# Side-chain replacements in a nanobody against ribosomal protein eL30

The target is large ribosomal subunit protein eL30 from an unclassified Candidatus Altiarchaeales archaeon.

Target sequence: MKELKQKLGTAVKTGKLAIGSKNVIKLLLNGTSKMIILSVNCPKDLKEKIVYYCRLAEVPCHTAKSSGMEIGAACGKPFNISALAVIQEGDSTILDLAR

Starting nanobody, numbered sequentially along the chain: QVQLVESGGGLVQAGGSLRLSCAASGFTISNFAAGWYRQAPGKEREFVAAINPSGSSTYYADSVKGRFTISRDNAKNTVYLQMNSLKPEDTAVYYCAVFEIPDDYDDYTKEYWGQGTQVTVSS

Here is the predicted structure of the unmutated complex.
Amino acid sequence: MKELKQKLGTAVKTGKLAIGSKNVIKLLLNGTSKMIILSVNCPKDLKEKIVYYCRLAEVPCHTAKSSGMEIGAACGKPFNISALAVIQEGDSTILDLAR
Amino acid sequence: QVQLVESGGGLVQAGGSLRLSCAASGFTISNFAAGWYRQAPGKEREFVAAINPSGSSTYYADSVKGRFTISRDNAKNTVYLQMNSLKPEDTAVYYCAVFEIPDDYDDYTKEYWGQGTQVTVSS
């Protein structure tokens, strides 16, 4: 049973996520988020940019072992997700991935 | 007017097969990722299968892998779900949804959902 899939499923149902690298970057520059999750296959230049913004904003950044398609499916989307932001974890333990 | 219409649902005995269709009108689905979802009574809607805009890549929930096949025919503006070896646990309303995916795969810009089609699998 994939730990990330369960955490994302619960976070989608009970919390608040922002999906997509454009939304992630907007939140890192202009808003608040509790953690960023990147897919294992996030393009290198995009990952480096997001990690840099995470350092500046002091937001934890976790690179998952899951592919963008696995993350998409876990969030109920039929497409690849390279990056997402956790705004509210809800009932999930998804923030434990940052530790 | 923009519409997604599912069809092909019905009553089938366990072990049987059904083919669902999802026909789009008012827009062209060739730039859309497509998915099938299902919702059983008293349960949350769950992901079933996904297919990218060109049809070259698919992904399945573990519960249906090997039994269900998602496909698309962009010339007919239609997405399909071939369901084989059906089980009573597959009983649900099946929904088609499409998401417009820009070239960079970072986000989606439009999202359309069908009204659903009932699939009932009797033992």
């Amino acid at each position: 049973m994939k730990e990330l899939k369960q955490k994302l499923g619960t976070a989608v149902k009970t919390g608040k996520l922002a999906i997509g690298s454009k939304n992630v970057i907007k939140l890192l520059l202009n808003g608040t988020s509790k953690m960023i999750i990147l897919s294992v296959n996030c393009p290198k230049d995009l990952k480096e940019k997001i990690v840099y913004y995470c350092r500046l904003a002091e937001v934890p950044c976790h690179t998952a072992k899951s592919s963008g398609m696995e993350i998409g499916a876990a969030c109920g989307k039929p497409f690849n997700i390279s990056a997402l932001a956790v705004i509210q974890e809800g009932d999930s333990t998804i923030l434990d991935l940052a530790r | 007017q923009v519409q997604l219409v599912e069809s092909g649902g019905g009553l089938v005995q366990a072990g049987g097969s059904l083919r669902l269709s999802c026909a789009a009108s008012g827009f062209t689905i060739s730039n859309f990722a497509a998915g099938w979802y299902r919702q059983a009574p008293g349960k949350e809607r769950e992901f079933v299968a996904a297919i990218n805009p060109s049809g070259s890549s698919t992904y399945y929930a573990d519960s249906v892998k090997g039994r269900f096949t998602i496909s698309r025919d962009n010339a007919k503006n239609t997405v399909y779900l071939q369901m084989n070896s059906l089980k009573p646990e597959d009983t649900a309303v099946y929904y088609c949804a499409v998401f417009e995916i820009p070239d960079d795969y970072d986000d989606y810009t439009k999202e359309y959902w069908g009204q659903g089609t009932q699939v009932t699998v009797s033992s």

All structures and effects described here are computed, not measured, and come from comparing predicted interfaces.

## Step 1: I101W/Y105T

The template, or best design so far, is initially the starting nanobody. In its CDR3 loop, Ile101 rests against target Phe79, while Tyr105 has no consistent partner. With both replaced, the design ranks far worse and is set aside. Trp101 still meets Phe79, and Thr105 only grazes target Ser21 and Lys22. These contacts do not explain the drop.

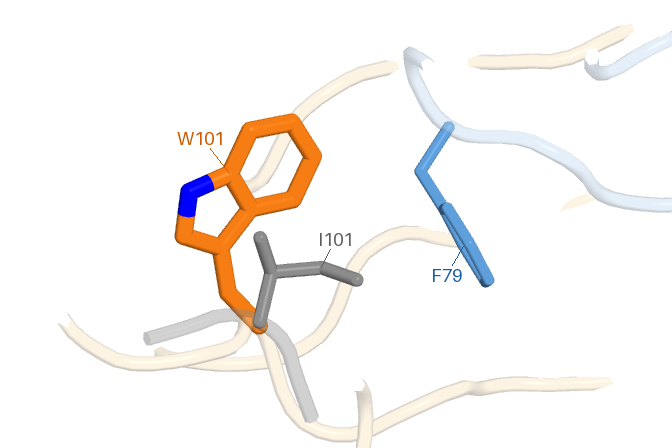
I101W beside target Phe79, with the old side chain gray, the new one orange and target residues blue, as in all the close-ups. Only one of the repeated predictions is pictured each time, with dashes for its possible hydrogen bonds; a bond that most other predictions lack is treated as absent in the text.

## Step 2: Y59F/Y108P

Binder Tyr59, in CDR2, lies against Met69, Glu70 and Ala73 of a target helix, and CDR3 Tyr108 touches target Lys77 and Phe79. The variant is expected to be a much weaker binder. Phe59 keeps the helix contacts, but Pro108 disengages, and binder Tyr105 gains a backbone hydrogen bond to target Asn23. Proline may distort CDR3, although the missing hydroxyl at 59 could also matter.

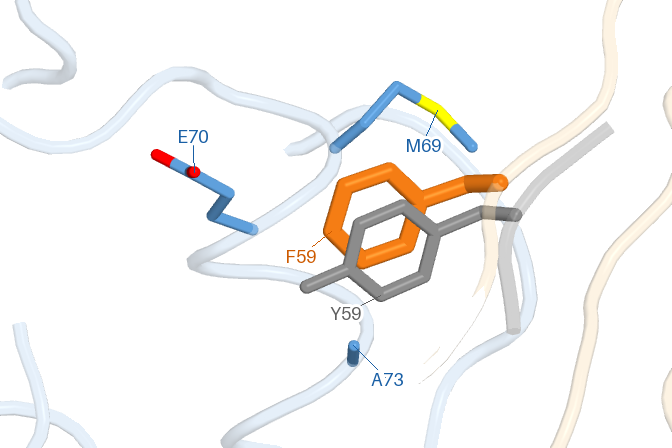
Y59F with target Met69, Glu70 and Ala73.

## Step 3: F99L/E111Y

In CDR3, Phe99 covers the target loop formed by Lys77, Pro78 and Phe79, and Glu111 brushes Lys77. This pair of replacements ranks far worse, and the nanobody can no longer be placed reliably. Leucine may be a poor substitute for a flat ring against proline and phenylalanine, and Tyr111 removes a negative charge near a lysine.

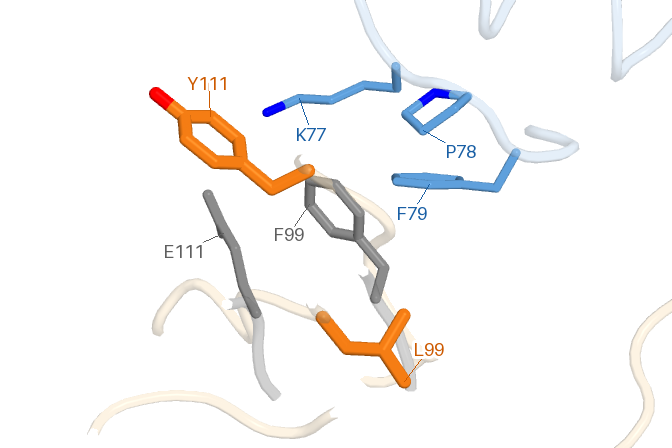
F99L/E111Y with target Lys77, Pro78 and Phe79.

## Step 4: F99W/D107Y

The ring covering target residues 77–79 is enlarged, and CDR3 Asp107, which hydrogen-bonds to target Asn23, becomes tyrosine. A weaker binder is expected, so the template stands. Trp99 retains the loop contacts, while Tyr107 trades the hydrogen bond for contact with target Lys22. Either the lost polar interaction or the added bulk could be responsible.

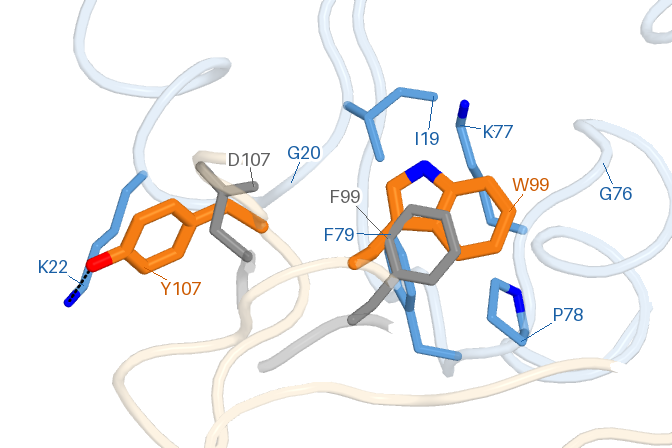
F99W/D107Y among target Ile19, Gly20, Lys22 and residues 76–79.

## Step 5: G35D/Y59K

Gly35, in CDR1, sits at the edge of contact with target Pro78, and binder Tyr59 leans on the Met69 helix. Putting charges at both positions yields a design that ranks far worse, with no dependable binding geometry. Aspartate may be hard to accommodate beside the nonpolar proline, and lysine lacks the broad face that tyrosine offers the helix.

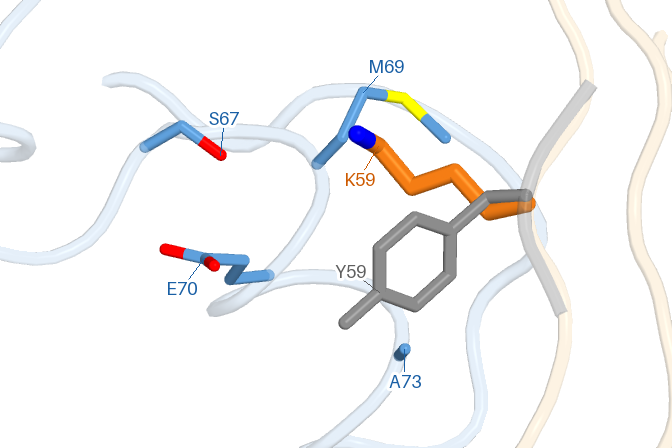
Y59K, laid onto the template's pose, with target Ser67, Met69, Glu70 and Ala73.

## Step 6: A33F/D106S

CDR1 Ala33 touches target Pro78 and Phe79, and CDR3 Asp106 hydrogen-bonds to target Ser21. The result is expected to be a far weaker binder, and its position on the target is uncertain. A phenyl ring may not fit where a methyl group already reaches the target, but the two replacements are not separated here.

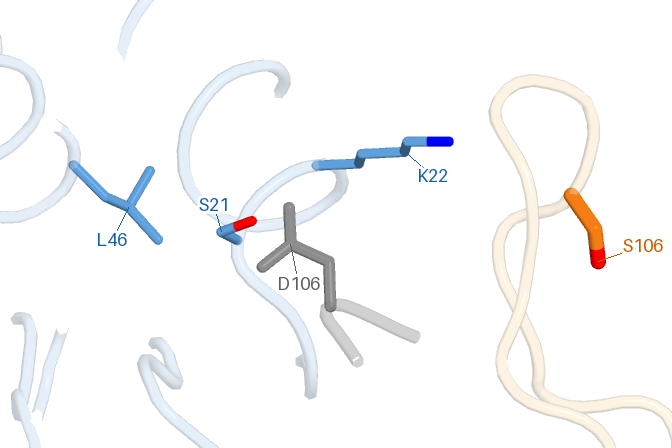
D106S, laid onto the template's pose, with target Ser21, Lys22 and Leu46.

## Step 7: D106P/Y108F

These CDR3 replacements remove the carboxylate that bonds to target Ser21 and the hydroxyl of the ring touching target Lys77 and Phe79. The design ranks worse, leaving the template unchanged. The backbone of Pro106 hydrogen-bonds to target Asn23, Phe108 has no lasting contact, and binder Glu111 forms a salt bridge with Lys77. CDR3 appears to rearrange without making up for its losses.

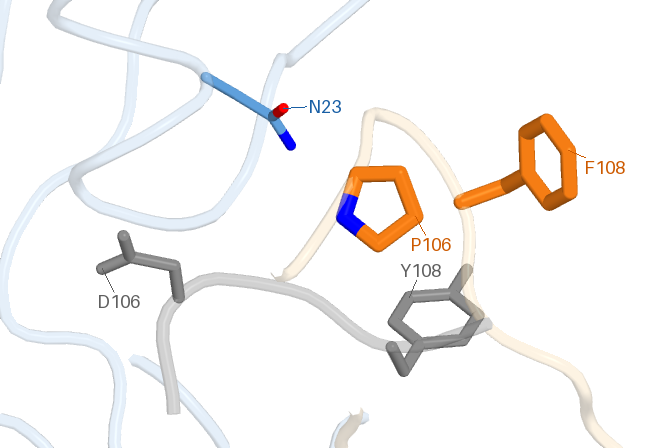
D106P/Y108F near target Asn23, with the old binder laid onto the new pose.

## Step 8: F99Y/I101M

Binder Phe99 spans target Lys77, Pro78 and Phe79, and binder Ile101 also meets Phe79. With tyrosine and methionine in their places, the nanobody is expected to be a stronger binder and becomes the template.

Both new residues keep the old partners. Further along CDR3, Asp103 gains a salt bridge with target Lys22, while Asp107 settles against that lysine and hydrogen-bonds to its backbone. Tyrosine preserves the flat ring and methionine is flexible and unbranched, so together they may let the loop seat better. Neither can be credited alone.

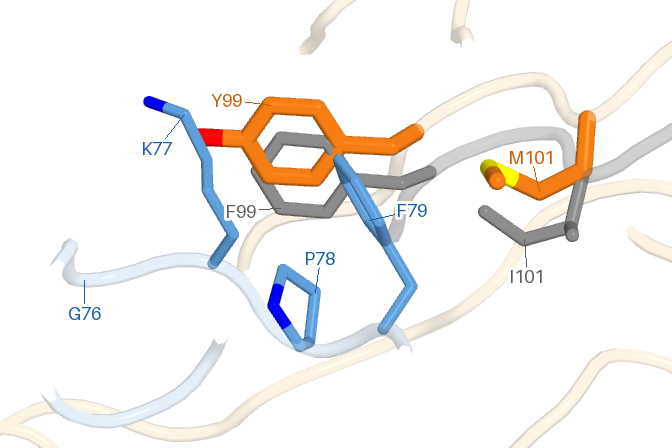
F99Y/I101M with target Gly76, Lys77, Pro78 and Phe79.

## Step 9: Y99G/Y105F

Binder Tyr99, covering target residues 77–79, loses its side chain, and binder Tyr105, which skims target Ser21, loses its hydroxyl. The variant ranks far worse.

Gly99 scarcely reaches Pro78 and Phe79, Phe105 lies loosely by target Asn80 and Ser82, and the nanobody shifts. Framework Tyr37 moves its hydrogen bond from the target backbone at Gly76 to Lys77, binder Ala97 takes over from Ala50 against Pro78, and the Asp103 salt bridge to target Lys22 breaks. The ring at 99 probably helps hold the nanobody in register.

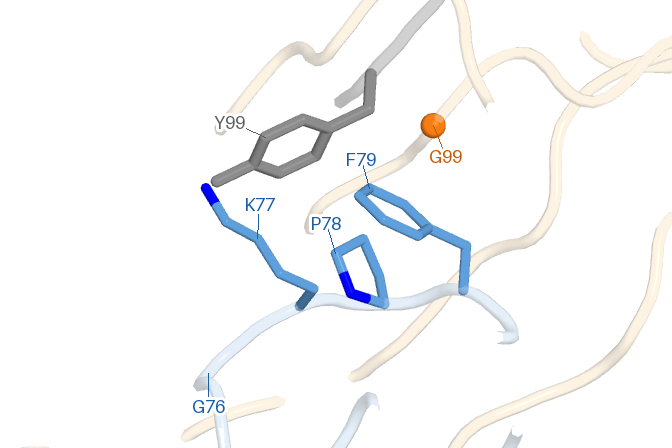
Y99G with target Gly76, Lys77, Pro78 and Phe79.

## Step 10: D106I/D107S

In the current template, Asp106 nestles among target Gly20, Ser21, Ile81 and Ser82, hydrogen-bonding to Ser21 and to the backbone of Ser21, Ser82 and Ala83. Binder Asp107 touches target Gly20 and Lys22 and bonds to the backbone of Ser21 and Lys22. Replacing both is expected to give a much weaker binder. Ile106 and Ser107 make only glancing contacts, suggesting that the polar network is lost with nothing to compensate.

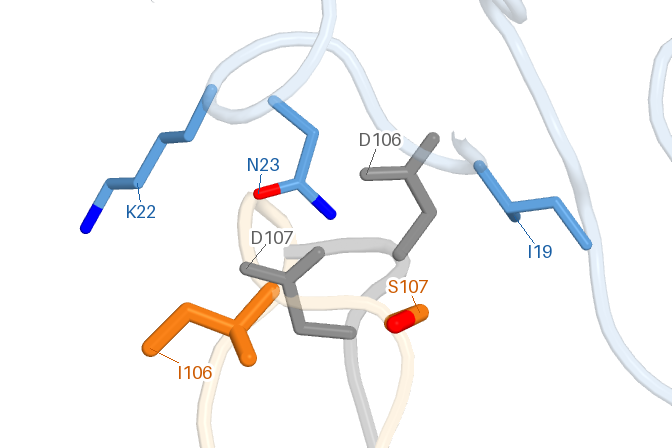
D106I/D107S with target Ile19, Lys22 and Asn23, the old binder laid onto the new pose.

## Step 11: D106S/Y108A

Binder Asp106, with its hydrogen bonds around target Ser21, becomes serine, and binder Tyr108, against target Phe79, becomes alanine. This design ranks better and is carried forward as the template.

Ser106 only grazes target Lys22, and Ala108 still reaches Phe79. Binder Tyr105 now makes backbone-to-backbone hydrogen bonds with target Ser21 and Lys22, while Asp107 moves from Lys22 to target Ile19. Framework Glu44 loses its close packing with target Lys13. The smaller side chains may let CDR3 bring its main chain against the target. D106S also appears in step 6, so its value may depend on the accompanying residues.

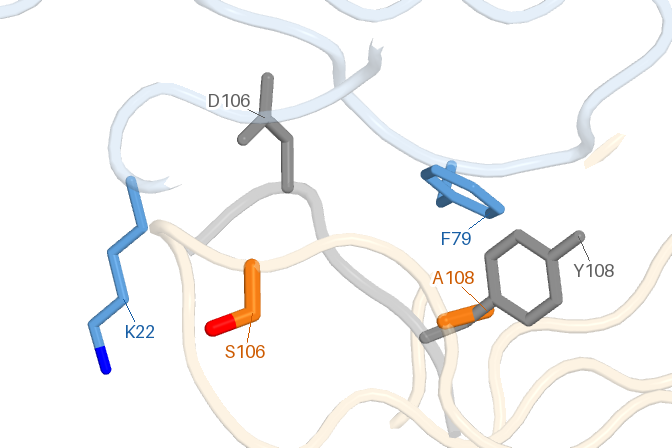
D106S/Y108A with target Lys22 and Phe79, the old binder laid onto the new pose.

## Step 12: S106Q/D107L

Binder Ser106 lightly touches target Lys22, and Asp107 rests on target Ile19. Glutamine and leucine at these positions rank far worse. Gln106 finds no regular partner, and Leu107 turns to target Phe79. Binder Tyr105 loses its backbone bonds to Ser21 and Lys22 and its contact with target Leu46. The replacements seem to undo the loop arrangement that supports Tyr105.

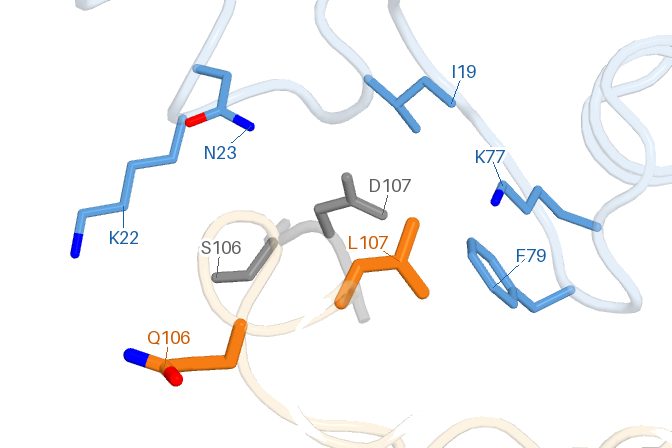
S106Q/D107L with target Ile19, Lys22, Asn23, Lys77 and Phe79.

## Step 13: Y59S/D103E

Binder Tyr59 covers target Met69, Glu70 and Ala73, and CDR3 Asp103 pairs with target Lys22. A much weaker binder is expected from this variant, for which no trustworthy placement emerges. Glutamate keeps the charge, though with a longer reach, so the lost ring at 59 is the likelier cause.

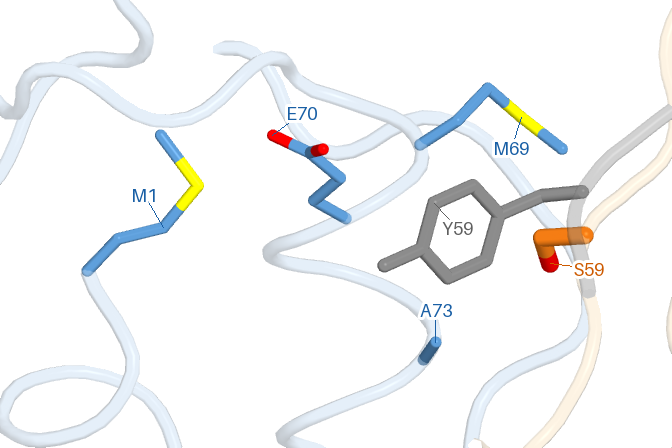
Y59S with target Met1, Met69, Glu70 and Ala73.

## Step 14: A33V/Y59Q

Binder Ala33, now touching target Phe79, grows to valine, and the helix-covering Tyr59 becomes glutamine. The design ranks far below the template. Val33 reaches both Pro78 and Phe79, but Gln59 retains only Met69. Framework Tyr37 and Phe47 lose their packing against target Gly76 and Ala73, although binder Glu111 gains a salt bridge to target Lys77. The nanobody's flank appears to loosen, through either crowding at 33 or poorer coverage at 59.

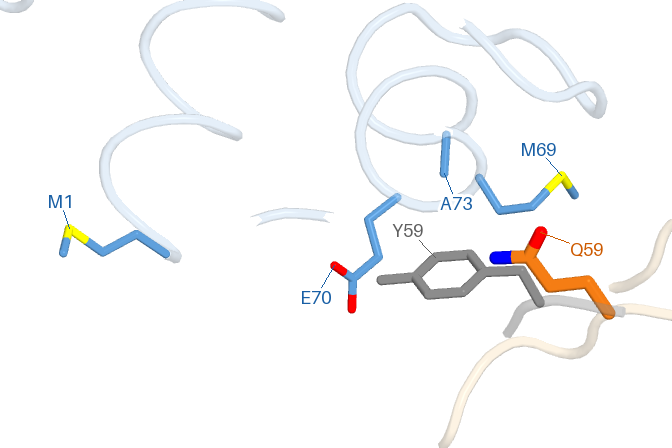
Y59Q with target Met1, Met69, Glu70 and Ala73.

## Step 15: A33H/D107E

Both replacements enlarge a binder side chain: Ala33 beside target Phe79, and Asp107 beside target Ile19. The variant is expected to be a far weaker binder. His33 contacts Pro78 and Phe79, Glu107 hydrogen-bonds to target Asn23, and binder Ala108 leaves Phe79. Despite the new contacts, the extra bulk may push CDR3 out of place.

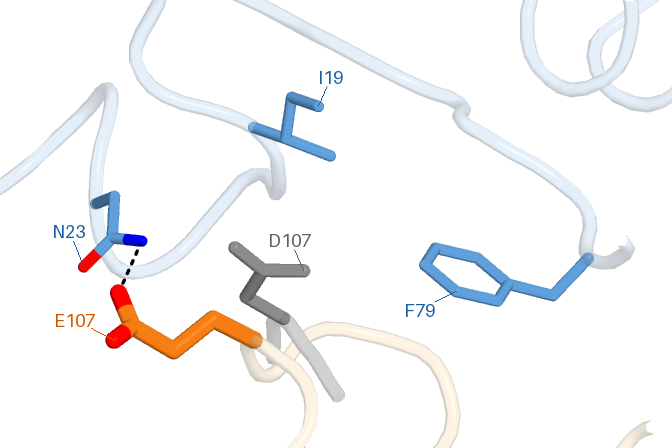
D107E with target Ile19, Asn23 and Phe79.

## Step 16: Y59S/Y99Q

Binder Tyr59 on the Met69 helix and Tyr99 on target residues 77–79 both give way to smaller polar residues. The design ranks far worse and has no reliable orientation on the target, probably because both patches lose their aromatic cover.

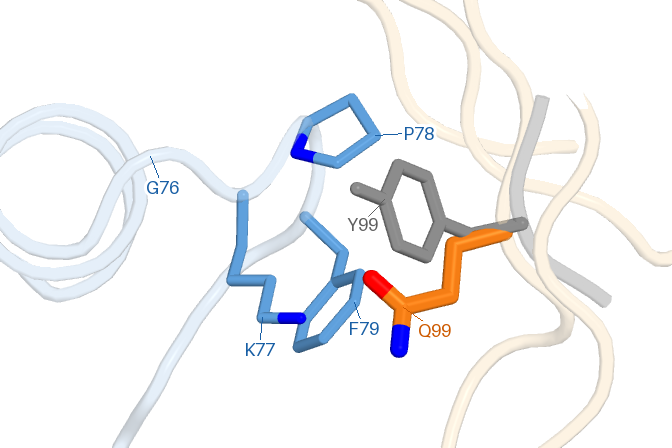
Y99Q with target Gly76, Lys77, Pro78 and Phe79.

## The design with F99Y/I101M/D106S/Y108A

The best design is the template from step 11. It ranks far better than the starting nanobody, and its interface is predicted with confidence.

Final sequence: QVQLVESGGGLVQAGGSLRLSCAASGFTISNFAAGWYRQAPGKEREFVAAINPSGSSTYYADSVKGRFTISRDNAKNTVYLQMNSLKPEDTAVYYCAVYEMPDDYSDATKEYWGQGTQVTVSS

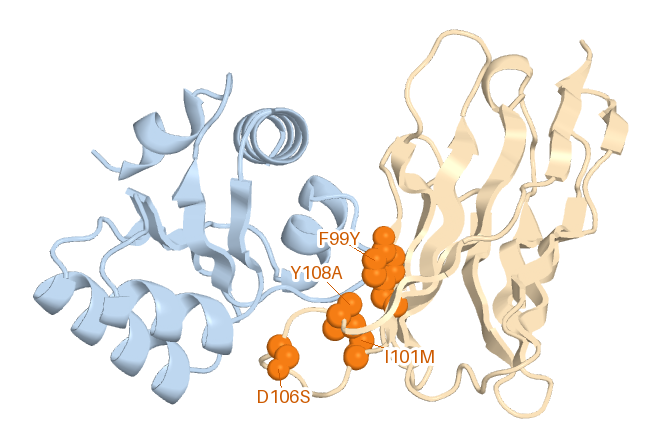
The final complex, with the target pale blue, the binder pale orange and the side chains that differ from the start as orange spheres.

## What the predictions favor against eL30

The target's Lys77–Pro78–Phe79 loop is central. The predictions favor tyrosine at binder position 99 and methionine at 101 against it, with alanines at 33, 50 and 108. Variants with a nonaromatic residue at 99, tryptophan at 99 or 101, or anything larger than alanine at 33 all rank worse.

On the target's Met69–Ala73 helix, the predictions favor keeping Tyr59, as even the variant with phenylalanine ranks far worse. Framework Phe47 against target Ala73, Tyr37 bonded to target Gly76 and Glu44 paired with target Lys13 support this flank, though none is varied.

Around target Ile19, Ser21 and Lys22, the favored CDR3 offers an Asp103 salt bridge, backbone hydrogen bonds from Tyr105, a small Ser106 and a retained Asp107. Proline at 106 or 108 and substitutes for Asp107 appear only in lower-ranking designs. Because every step changes two residues, these preferences are inferences from combinations.